# Fitting a minibinder to an ArsR family protein

A binder that covers a patch of leucines and isoleucines must also deal with the charged side chains around it. Burying hydrocarbon is favorable, but taking water away from a charge is costly unless a polar partner replaces it. That is the problem posed by this largely helical site on a putative ArsR family regulatory protein from Pseudomonadota.

Target sequence: MSIDLDEIIKALAHPVRRDILNWLKDPKVQFPEQVHNHEYGICAGQIDQRCGLSQSTVSAHLATLQRAGLISSQKAGQWHFFRRNEDVIQAFIQAITEELSLPQ

The starting design, a minibinder of 92 residues: SEEVREFYRKVIHLYRLAARMVDSMRRARDGEPVDGDFAPSLSPAAYSELDERFYRRGAALLERAERTGTAAAVRELAEHTRSYLISVLNGQ

In silico complex, binder last:
């Protein structure tokens, strides 16, 4: 798996994006009112509502997270659902641990 | 050696990127211009204080690493940077 450390760090450089990413760690707890199956992820409307920000503002934050690979989306009907990419997050943690360790 | 110099470059690069992240976070929280439109912080106070401590200690560690060039100083900066980035991803 190839990841871009710089893009990931840049994507974390906003409190709204950090909050979205952390909420997606436990979507059933964080978005209990969503009627669609949480296995798809969380729909943009639920994220908009929780943020209390405009749809265009939240859409831009989601796009930034997605470009960095931190989240992915899938379409079910007319709805877009977002999920946290746990494999990317683990790869990032491993990569920074390796990059920030002095070779023996 | 080349390995040690490459380690120094990687640590300093990642630290500086994280330090710019902290400045962006502070600006977003304070309502100052950032790349794109400002959006208010949803979890501001402890988040900002942790970020500020990271930057302040990191600035001192960077200055020492650049002044002395020692592996020990660069390792301290590396640990400081790694610990912070992991905390950000874990939401703590």
């Amino acid at each position: 798996m190839s990841i871009d450390l710089d893009e990931i760090i840049k994507a974390l450089a906003h409190p709204v994006r950090r909050d979205i990413l952390n909420w997606l760690k436990d979507p059933k707890v964080q978005f209990p009112e969503q009627v669609h199956n949480h296995e798809y992820g969380i729909c943009a409307g639920q994220i908009d509502q929780r943020c209390g920000l405009s749809q265009s503002t939240v859409s831009a934050h989601l796009a930034t997270l997605q470009r960095a690979g931190l989240i992915s989306s899938q379409k079910a009907g007319q709805w877009h659902f977002f999920r946290r990419n746990e494999d990317v997050i683990q790869a990032f943690i491993q990569a920074i641990t390796e990059e920030l360790s002095l070779p023996q | 050696s080349e390995e040690v110099r490459e380690f120094y470059r990687k640590v300093i690069h990642l630290y500086r990127l994280a330090a710019r992240m902290v400045d962006s976070m502070r600006r977003a929280r304070d309502g100052e211009p950032v790349d794109g439109d400002f959006a208010p912080s949803l979890s501001p106070a402890a988040y900002s204080e942790l970020d500020e401590r990271f930057y302040r200690r990191g600035a001192a560690l960077l200055e020492r690493a650049e002044r002395t060039g020692t592996a020990a100083a660069v390792r301290e900066l590396a640990e400081h940077t790694r610990s912070y980035l992991i905390s950000v991803l874990n939401g703590q």

All structures and binding outcomes here are computed predictions, and none comes from an assay. Each mutant is built on the running best and compared with it. Target residues are always labelled as such; all others belong to the binder.

## Val11 to Phe, Gly91 to Leu

This mutant ranks far lower than the starting design. In helix 1, Phe11 meets target Leu100 as valine does, while Leu91, near the chain's end, only grazes target Lys25, Arg84 and Gln90. The binder shifts, and Leu17 and Met25 lose touch with target Asp6 and Pro15, respectively. Added bulk at either position may unsettle the fit.

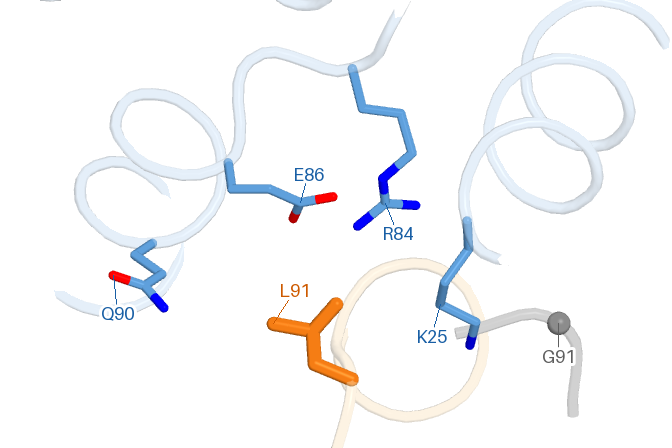
Gly91 to Leu near target Lys25, Arg84 and Gln90, with the old binder overlaid on the new pose (old residue gray, new orange, target blue). Here and below, any dashes link polar atoms that lie close in one sampled model; the discussion ignores those that don't recur across predictions.

## Lys10 to Arg, Asp51 to Ala, Ile86 to Gln

The modelled interaction gets much weaker. Arg10 keeps the salt bridge to target Glu99, and Gln86 in helix 3 still rests on target Ile93. The clearest damage is at target Arg18, which loses both its salt bridge to Asp51 in helix 2 and its hydrogen bond to Tyr84. Leaving that charge without its partners is probably expensive.

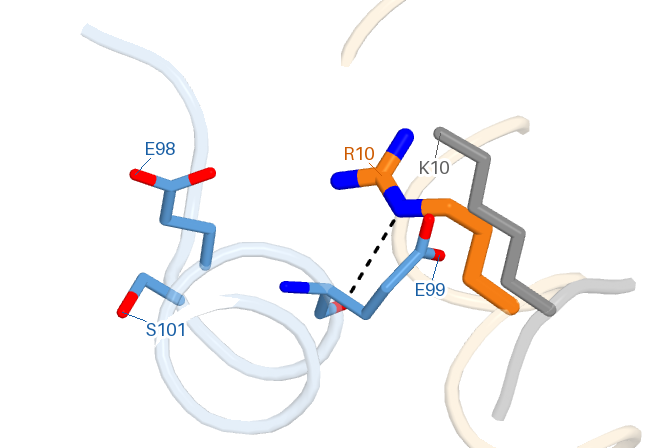
Lys10 to Arg beside target Glu98, Glu99 and Ser101.

## Phe7 to Ile, Leu14 to Ser, Leu85 to Phe

These substitutions are predicted to diminish binding. In helix 1, the smaller Ile7 and Ser14 both give up target Leu100. In helix 3, Phe85 reaches target Leu12 but leaves target Ile96. The binder moves and the Lys10 salt bridge breaks, perhaps because one helix loses nonpolar bulk while the other gains it.

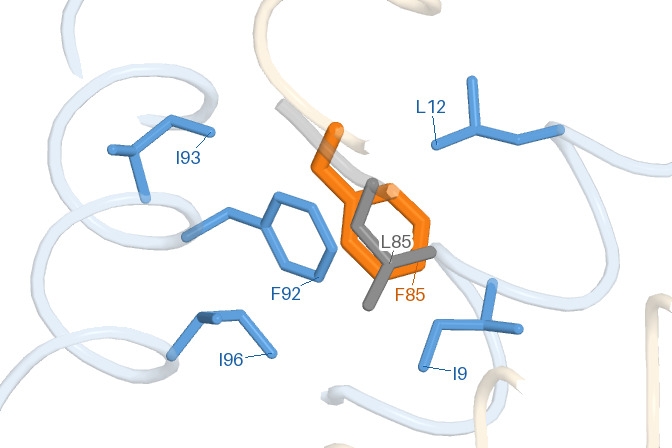
Leu85 to Phe among target Ile9, Leu12, Phe92 and Ile96.

## Leu17 to Tyr, Ala28 to Leu, Leu42 to Phe

The mutant ranks lower. Leu17 in helix 1 lies across target Asp6, Ile9 and Lys10, and tyrosine lets go of the lysine. Position 28 makes no lasting contact either way, while Phe42 in the loop picks up target His14. A flat ring may fit position 17 less well than branched leucine.

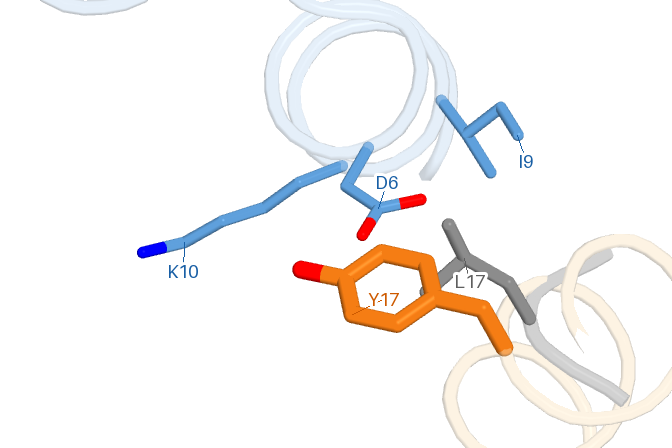
Leu17 to Tyr against target Asp6, Ile9 and Lys10.

## Lys10 to Gln, Leu85 to Glu, Leu89 to Met

This combination is predicted to be very harmful. No reliable bound arrangement emerges, so only the old contacts offer clues. Leu85 sits against target Ile9, Phe92 and Ile96, where a carboxylate would probably shed water without finding a partner. Gln10 also removes the charge that pairs with target Glu99.

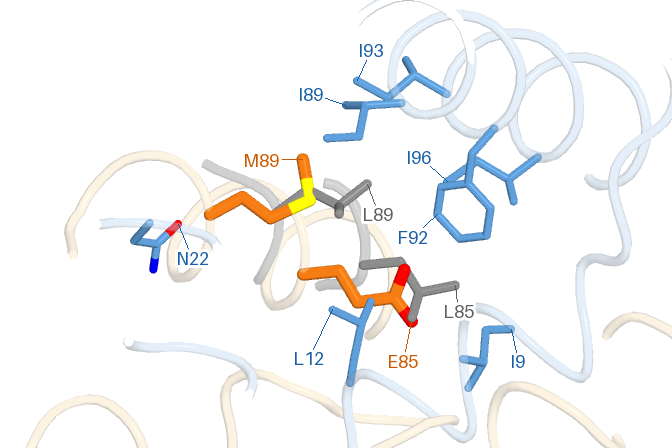
Leu85 to Glu and Leu89 to Met, overlaid on the earlier pose near target Ile9, Leu12, Phe92 and Ile96.

## Leu14 to Met, Tyr47 to Leu

The pair is predicted to be harmless, but brings no gain and is not kept. Methionine touches target Leu100 just as leucine does, a plausible result for nonpolar side chains of similar size. Loop position 47 has no stable contact with the target in either form.

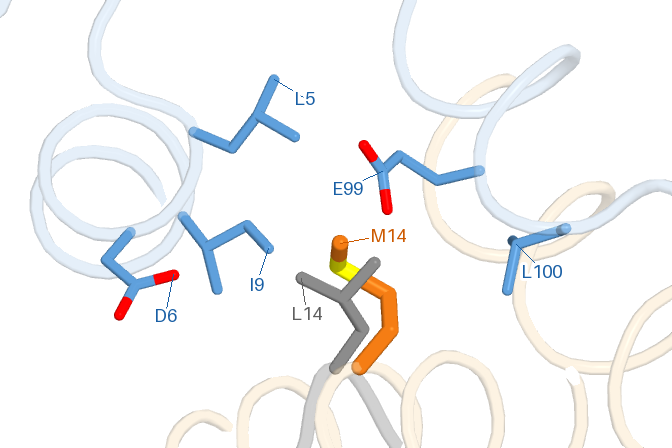
Leu14 to Met near target Leu5, Ile9 and Leu100.

## Leu17 to Tyr, Asp51 to Ser, Tyr84 to Asn

Predicted binding diminishes sharply, and the binder cannot be placed with confidence. Asp51 and helix 3's Tyr84 are the polar partners of target Arg18. Serine lacks the charge, and asparagine probably lacks the reach. Tyr17, already seen in a lower-ranked mutant, may add to the cost.

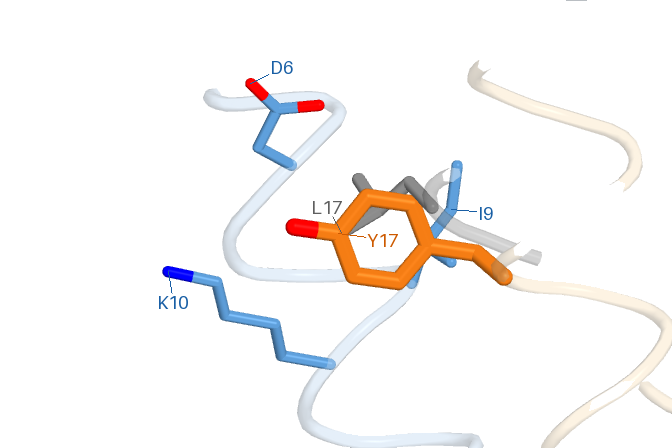
Leu17 to Tyr with target Asp6, Ile9 and Lys10.

## Met25 to Ile, Asp51 to Tyr, Val88 to His

This mutant ranks far lower, with no trustworthy model of the complex. All the original residues meet target Arg18: Met25 from helix 1 and Val88 from helix 3 press against it, while Asp51 pairs with its charge. Replacing them together likely spoils both shape and charge complementarity.

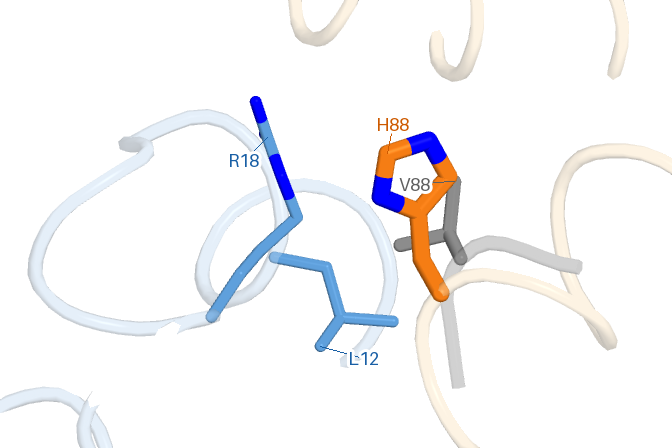
Val88 to His beside target Leu12 and Arg18.

## Phe7 to Tyr, Arg75 to Gln

These substitutions are predicted to boost binding, and the mutant becomes the running best. Tyr7 keeps phenylalanine's contacts with target Leu100, Ser101 and Leu102, adds target Pro103, and hydrogen bonds to the backbone of target Leu100. A hydroxyl may suit this spot because carbonyls at a helix end often lack partners. Gln75 in helix 3 also settles against target Leu102, which arginine only brushes, so either change could be responsible.

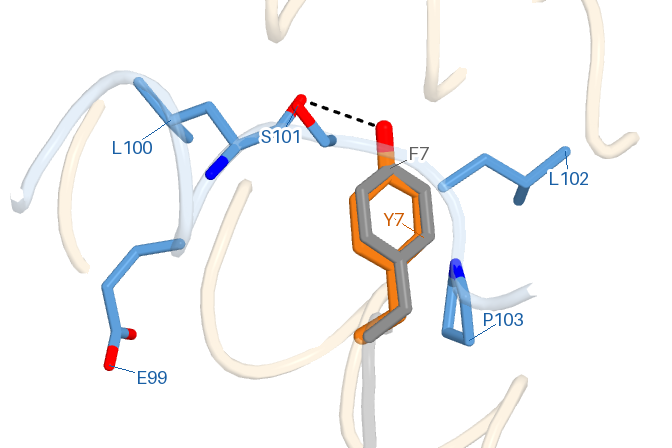
Phe7 to Tyr alongside target Glu99 through Pro103.

## Leu14 to Tyr, Ser24 to Thr, Arg82 to Leu

The modelled interaction gets stronger, and all three substitutions carry forward. Where Leu14 contacts target Leu100, Tyr14 also spans target Leu5, Ile9, Ile96 and Glu99. Leu82 in helix 3 covers target Ile96, Thr97 and Leu100 as arginine does, but without a charge. Better nonpolar burial may outweigh the losses: Thr24 in helix 1 drops serine's hydrogen bond to the backbone of target Ala13, and Leu85 leaves target Phe92.

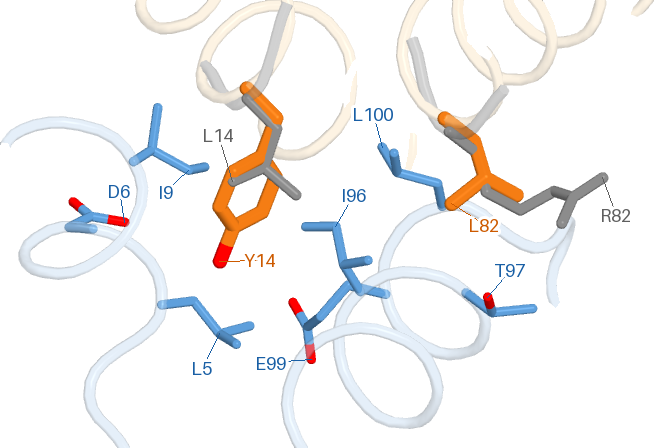
Leu14 to Tyr and Arg82 to Leu around target Leu5, Ile9, Ile96 and Leu100.

## Met25 to Gln, Ser48 to Ala, Asp51 to Ser

This set is predicted to be harmful. Gln25 trades methionine's packing against target His14, Pro15 and Arg18 for a hydrogen bond to that arginine. Loop residue 48 has little contact to lose, but the Asp51 salt bridge and Tyr84 hydrogen bond both vanish. A neutral amide apparently cannot make up for them.

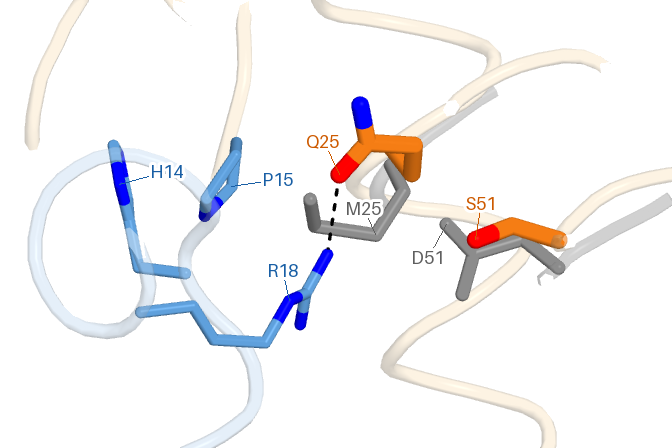
Met25 to Gln and Asp51 to Ser near target His14, Pro15 and Arg18.

## Val34 to Gln, Leu89 to Met, Asn90 to Tyr

The mutant ranks about level, so the running best stays. At the end of helix 3, Met89 adds target Leu70 and Ile93 but loses a backbone hydrogen bond to target Arg84. Tyr90 gains packing on target Ile89 and Ile93, while Gln34 in the loop releases target His14. Gains and losses may simply cancel.

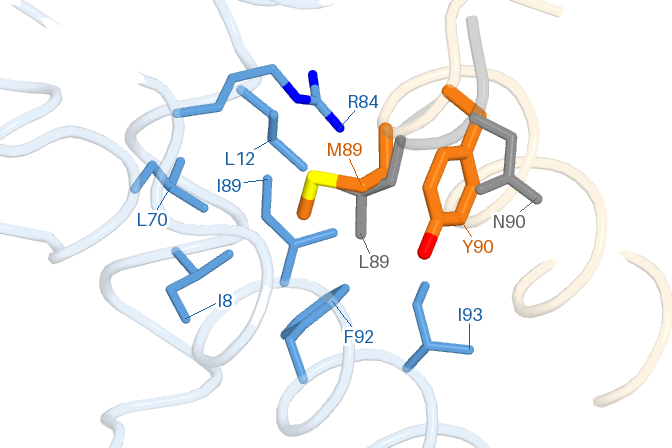
Leu89 to Met and Asn90 to Tyr among target Leu12, Leu70, Ile89 and Ile93.

## Tyr14 to Val, Leu85 to Arg

Together these are predicted to diminish binding greatly, and the binder's placement becomes uncertain. In the running best, Tyr14 and Leu85 both cover target Ile9 and Ile96. Valine would likely leave a gap there, and arginine would push a charge into the same greasy patch.

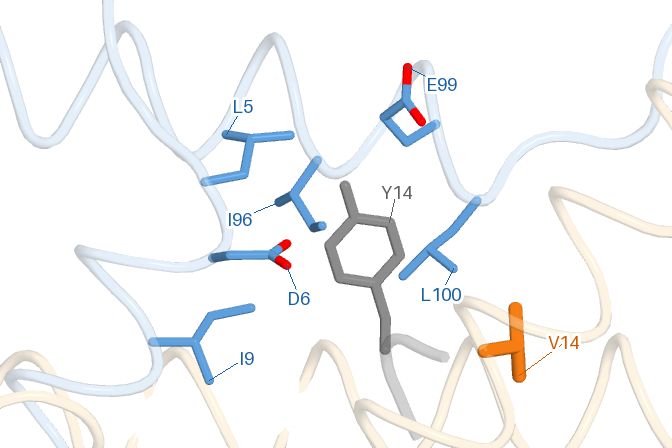
Tyr14 to Val, overlaid on the earlier pose near target Leu5, Ile9, Ile96 and Leu100.

## Leu17 to Phe, Asp51 to Met, Asn90 to Gly

Here the modelled interaction gets far weaker. Phe17 holds target Ile9 but loses target Asp6 and Lys10, and Met51 cannot form the salt bridge to target Arg18. Gly90 preserves the backbone hydrogen bond to target Lys25, making the other two substitutions the likelier causes.

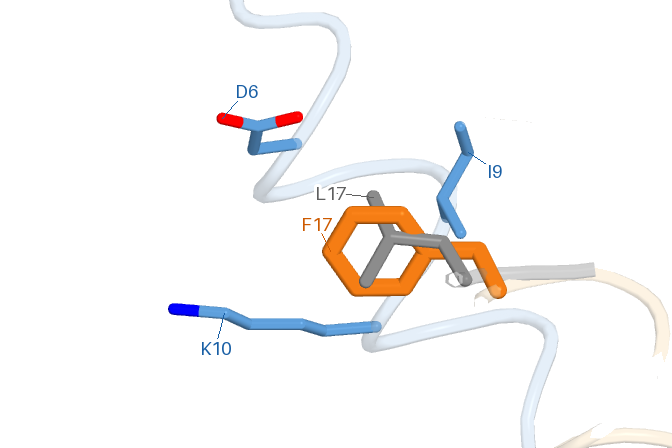
Leu17 to Phe facing target Asp6, Ile9 and Lys10.

## Asp35 to Glu, Asp37 to Gly, Tyr47 to Trp

These loop substitutions are predicted to be helpful and join the running best. Positions 35 and 37, previously in slight contact at most, now hydrogen bond through their backbones to target His14. Their neighbors engage too: Gly36 bonds to target His61, Phe38 rests on target Pro15, and Ser43 bonds to target Asp19. Glycine's flexibility may let the loop settle against the target. Trp47 makes no lasting contact, though an indirect role remains possible.

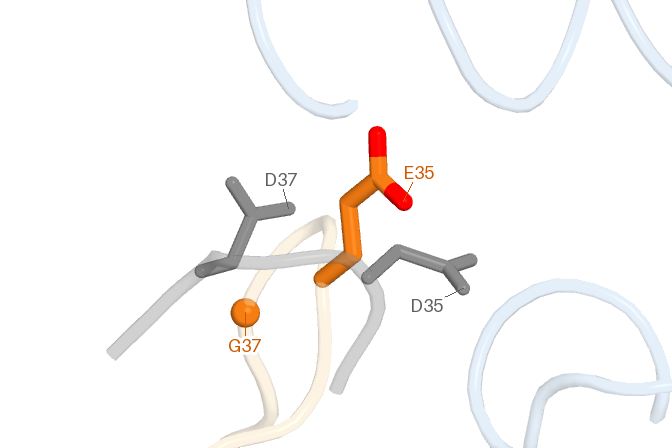
Asp35 to Glu and Asp37 to Gly, with the old binder overlaid on the new pose and no target residue near enough to draw.

## Ser41 to Thr, Ala60 to Glu, Asn90 to Leu

Predicted binding is essentially unchanged, and nothing carries forward. Thr41 in the loop gains a hydrogen bond to the backbone of target Arg50, Leu90 adds packing on target Ile93, and position 60 in helix 2 stays out of contact. The contacts do not explain why these additions bring no benefit.

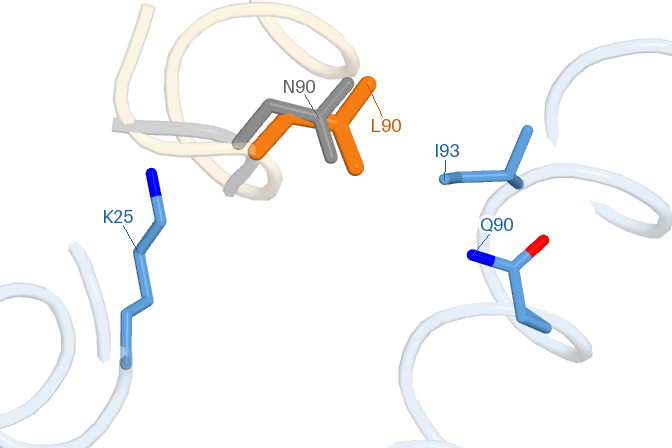
Asn90 to Leu near target Lys25, Gln90 and Ile93.

## His13 to Gln, Ser43 to Met, Tyr84 to Trp

The mutant ranks much lower. Each substitution removes a hydrogen bond to a charged residue: Gln13 in helix 1 loses target Asp6, Met43 loses target Asp19, and Trp84 only skims target Arg18. Gly37 and Leu85 lose contacts as well. Such polar partners probably need precise geometry, though their separate costs are unknown.

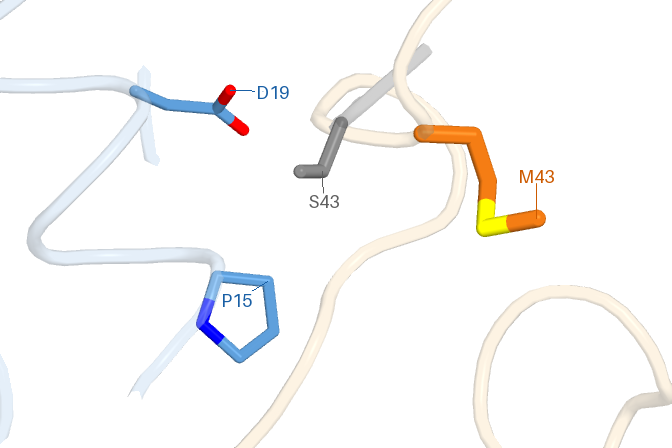
Ser43 to Met beside target Pro15 and Asp19.

## Ser43 to Gly, Leu82 to Arg, Asn90 to Leu

This trio is predicted to be harmless, leaving the running best in place. The loop loses contacts with target His14, Pro15 and Asp19, and Arg82 leaves target Ile96. New packing by Leu85, Ile86 and Leu90 may compensate. The tolerated return of arginine hints that Tyr14 matters more than Leu82 in their shared gain, although no mutant isolates either.

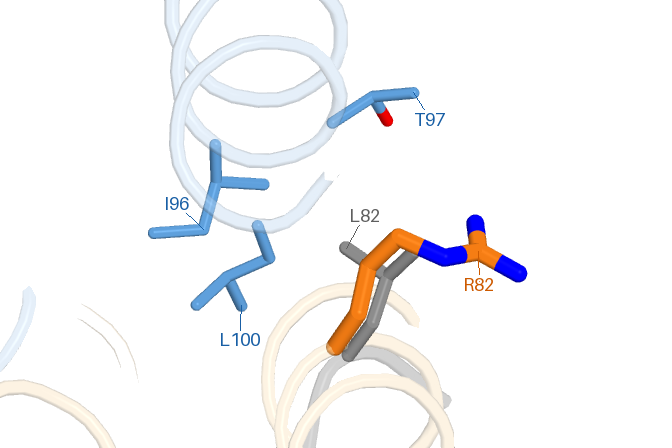
Leu82 to Arg against target Ile96, Thr97 and Leu100.

## Met25 to Lys, Val88 to Trp, Asn90 to Glu

The modelled interaction gets weaker. Lys25 keeps only target Pro15, Trp88 loses target Leu12, and Glu90 no longer hydrogen bonds to target Lys25. The loop also rearranges, dropping the Gly37 and Ser43 hydrogen bonds while gaining some packing. A positive charge and a bulky ring may both be poor neighbors for target Arg18.

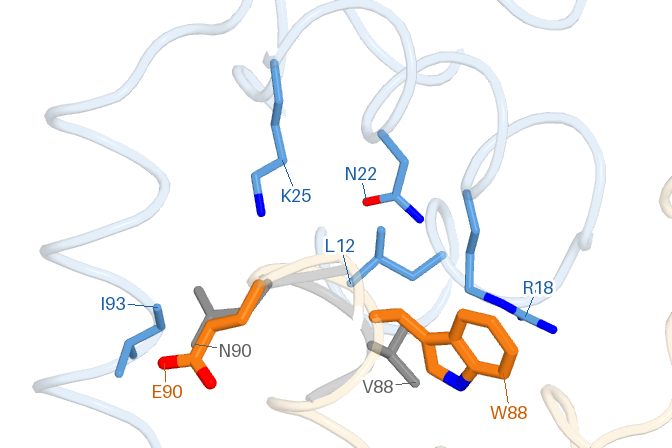
Val88 to Trp and Asn90 to Glu near target Leu12, Arg18 and Lys25.

## The final design

The overall best combines Phe7 to Tyr, Leu14 to Tyr, Ser24 to Thr, Asp35 to Glu, Asp37 to Gly, Tyr47 to Trp, Arg75 to Gln and Arg82 to Leu. It ranks far higher than the start, and its interface is predicted with confidence.

Final sequence: SEEVREYYRKVIHYYRLAARMVDTMRRARDGEPVEGGFAPSLSPAAWSELDERFYRRGAALLERAERTGTAAAVQELAEHTLSYLISVLNGQ

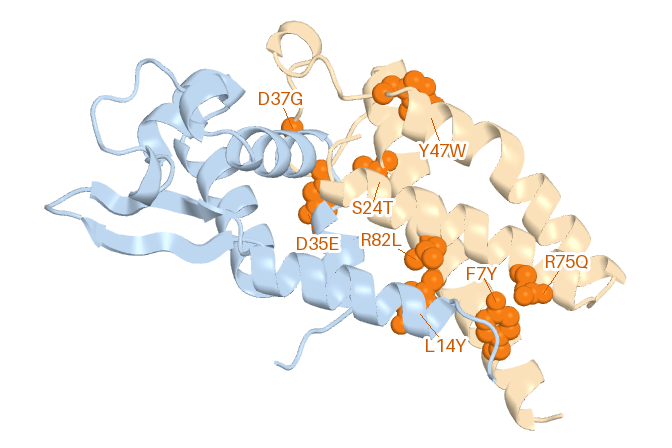
The final complex, with the target pale blue, the binder pale orange and side chains that differ from the start as orange spheres.

## What this target wants from a binder

The predictions favor a close-fitting, uncharged face on helices 1 and 3. Tyr14, Leu17, Met21, Leu85 and Leu89 cover the patch around target Ile9, Leu12, Phe92 and Ile96. Tyr7, Val11 and Leu82 surround target Leu100, with Tyr7 also bonding to its backbone.

They also favor partners for nearby charges, especially target Arg18, which meets acidic Asp51, hydrogen-bonding Tyr84, and nonpolar Met25 and Val88. Every mutant that replaces Asp51 ranks lower, though always alongside other substitutions. Lys10 and His13 serve target Glu99 and Asp6, and a loop containing Gly37 offers its backbone to target His14.

Positions 47, 82 and 90 appear more forgiving. The changes to avoid, judging from the predicted combinations, are charge or extra bulk at 85, small side chains at 14, aromatic rings at 11, 17 or 88, and anything that strips target Arg18 of its partners.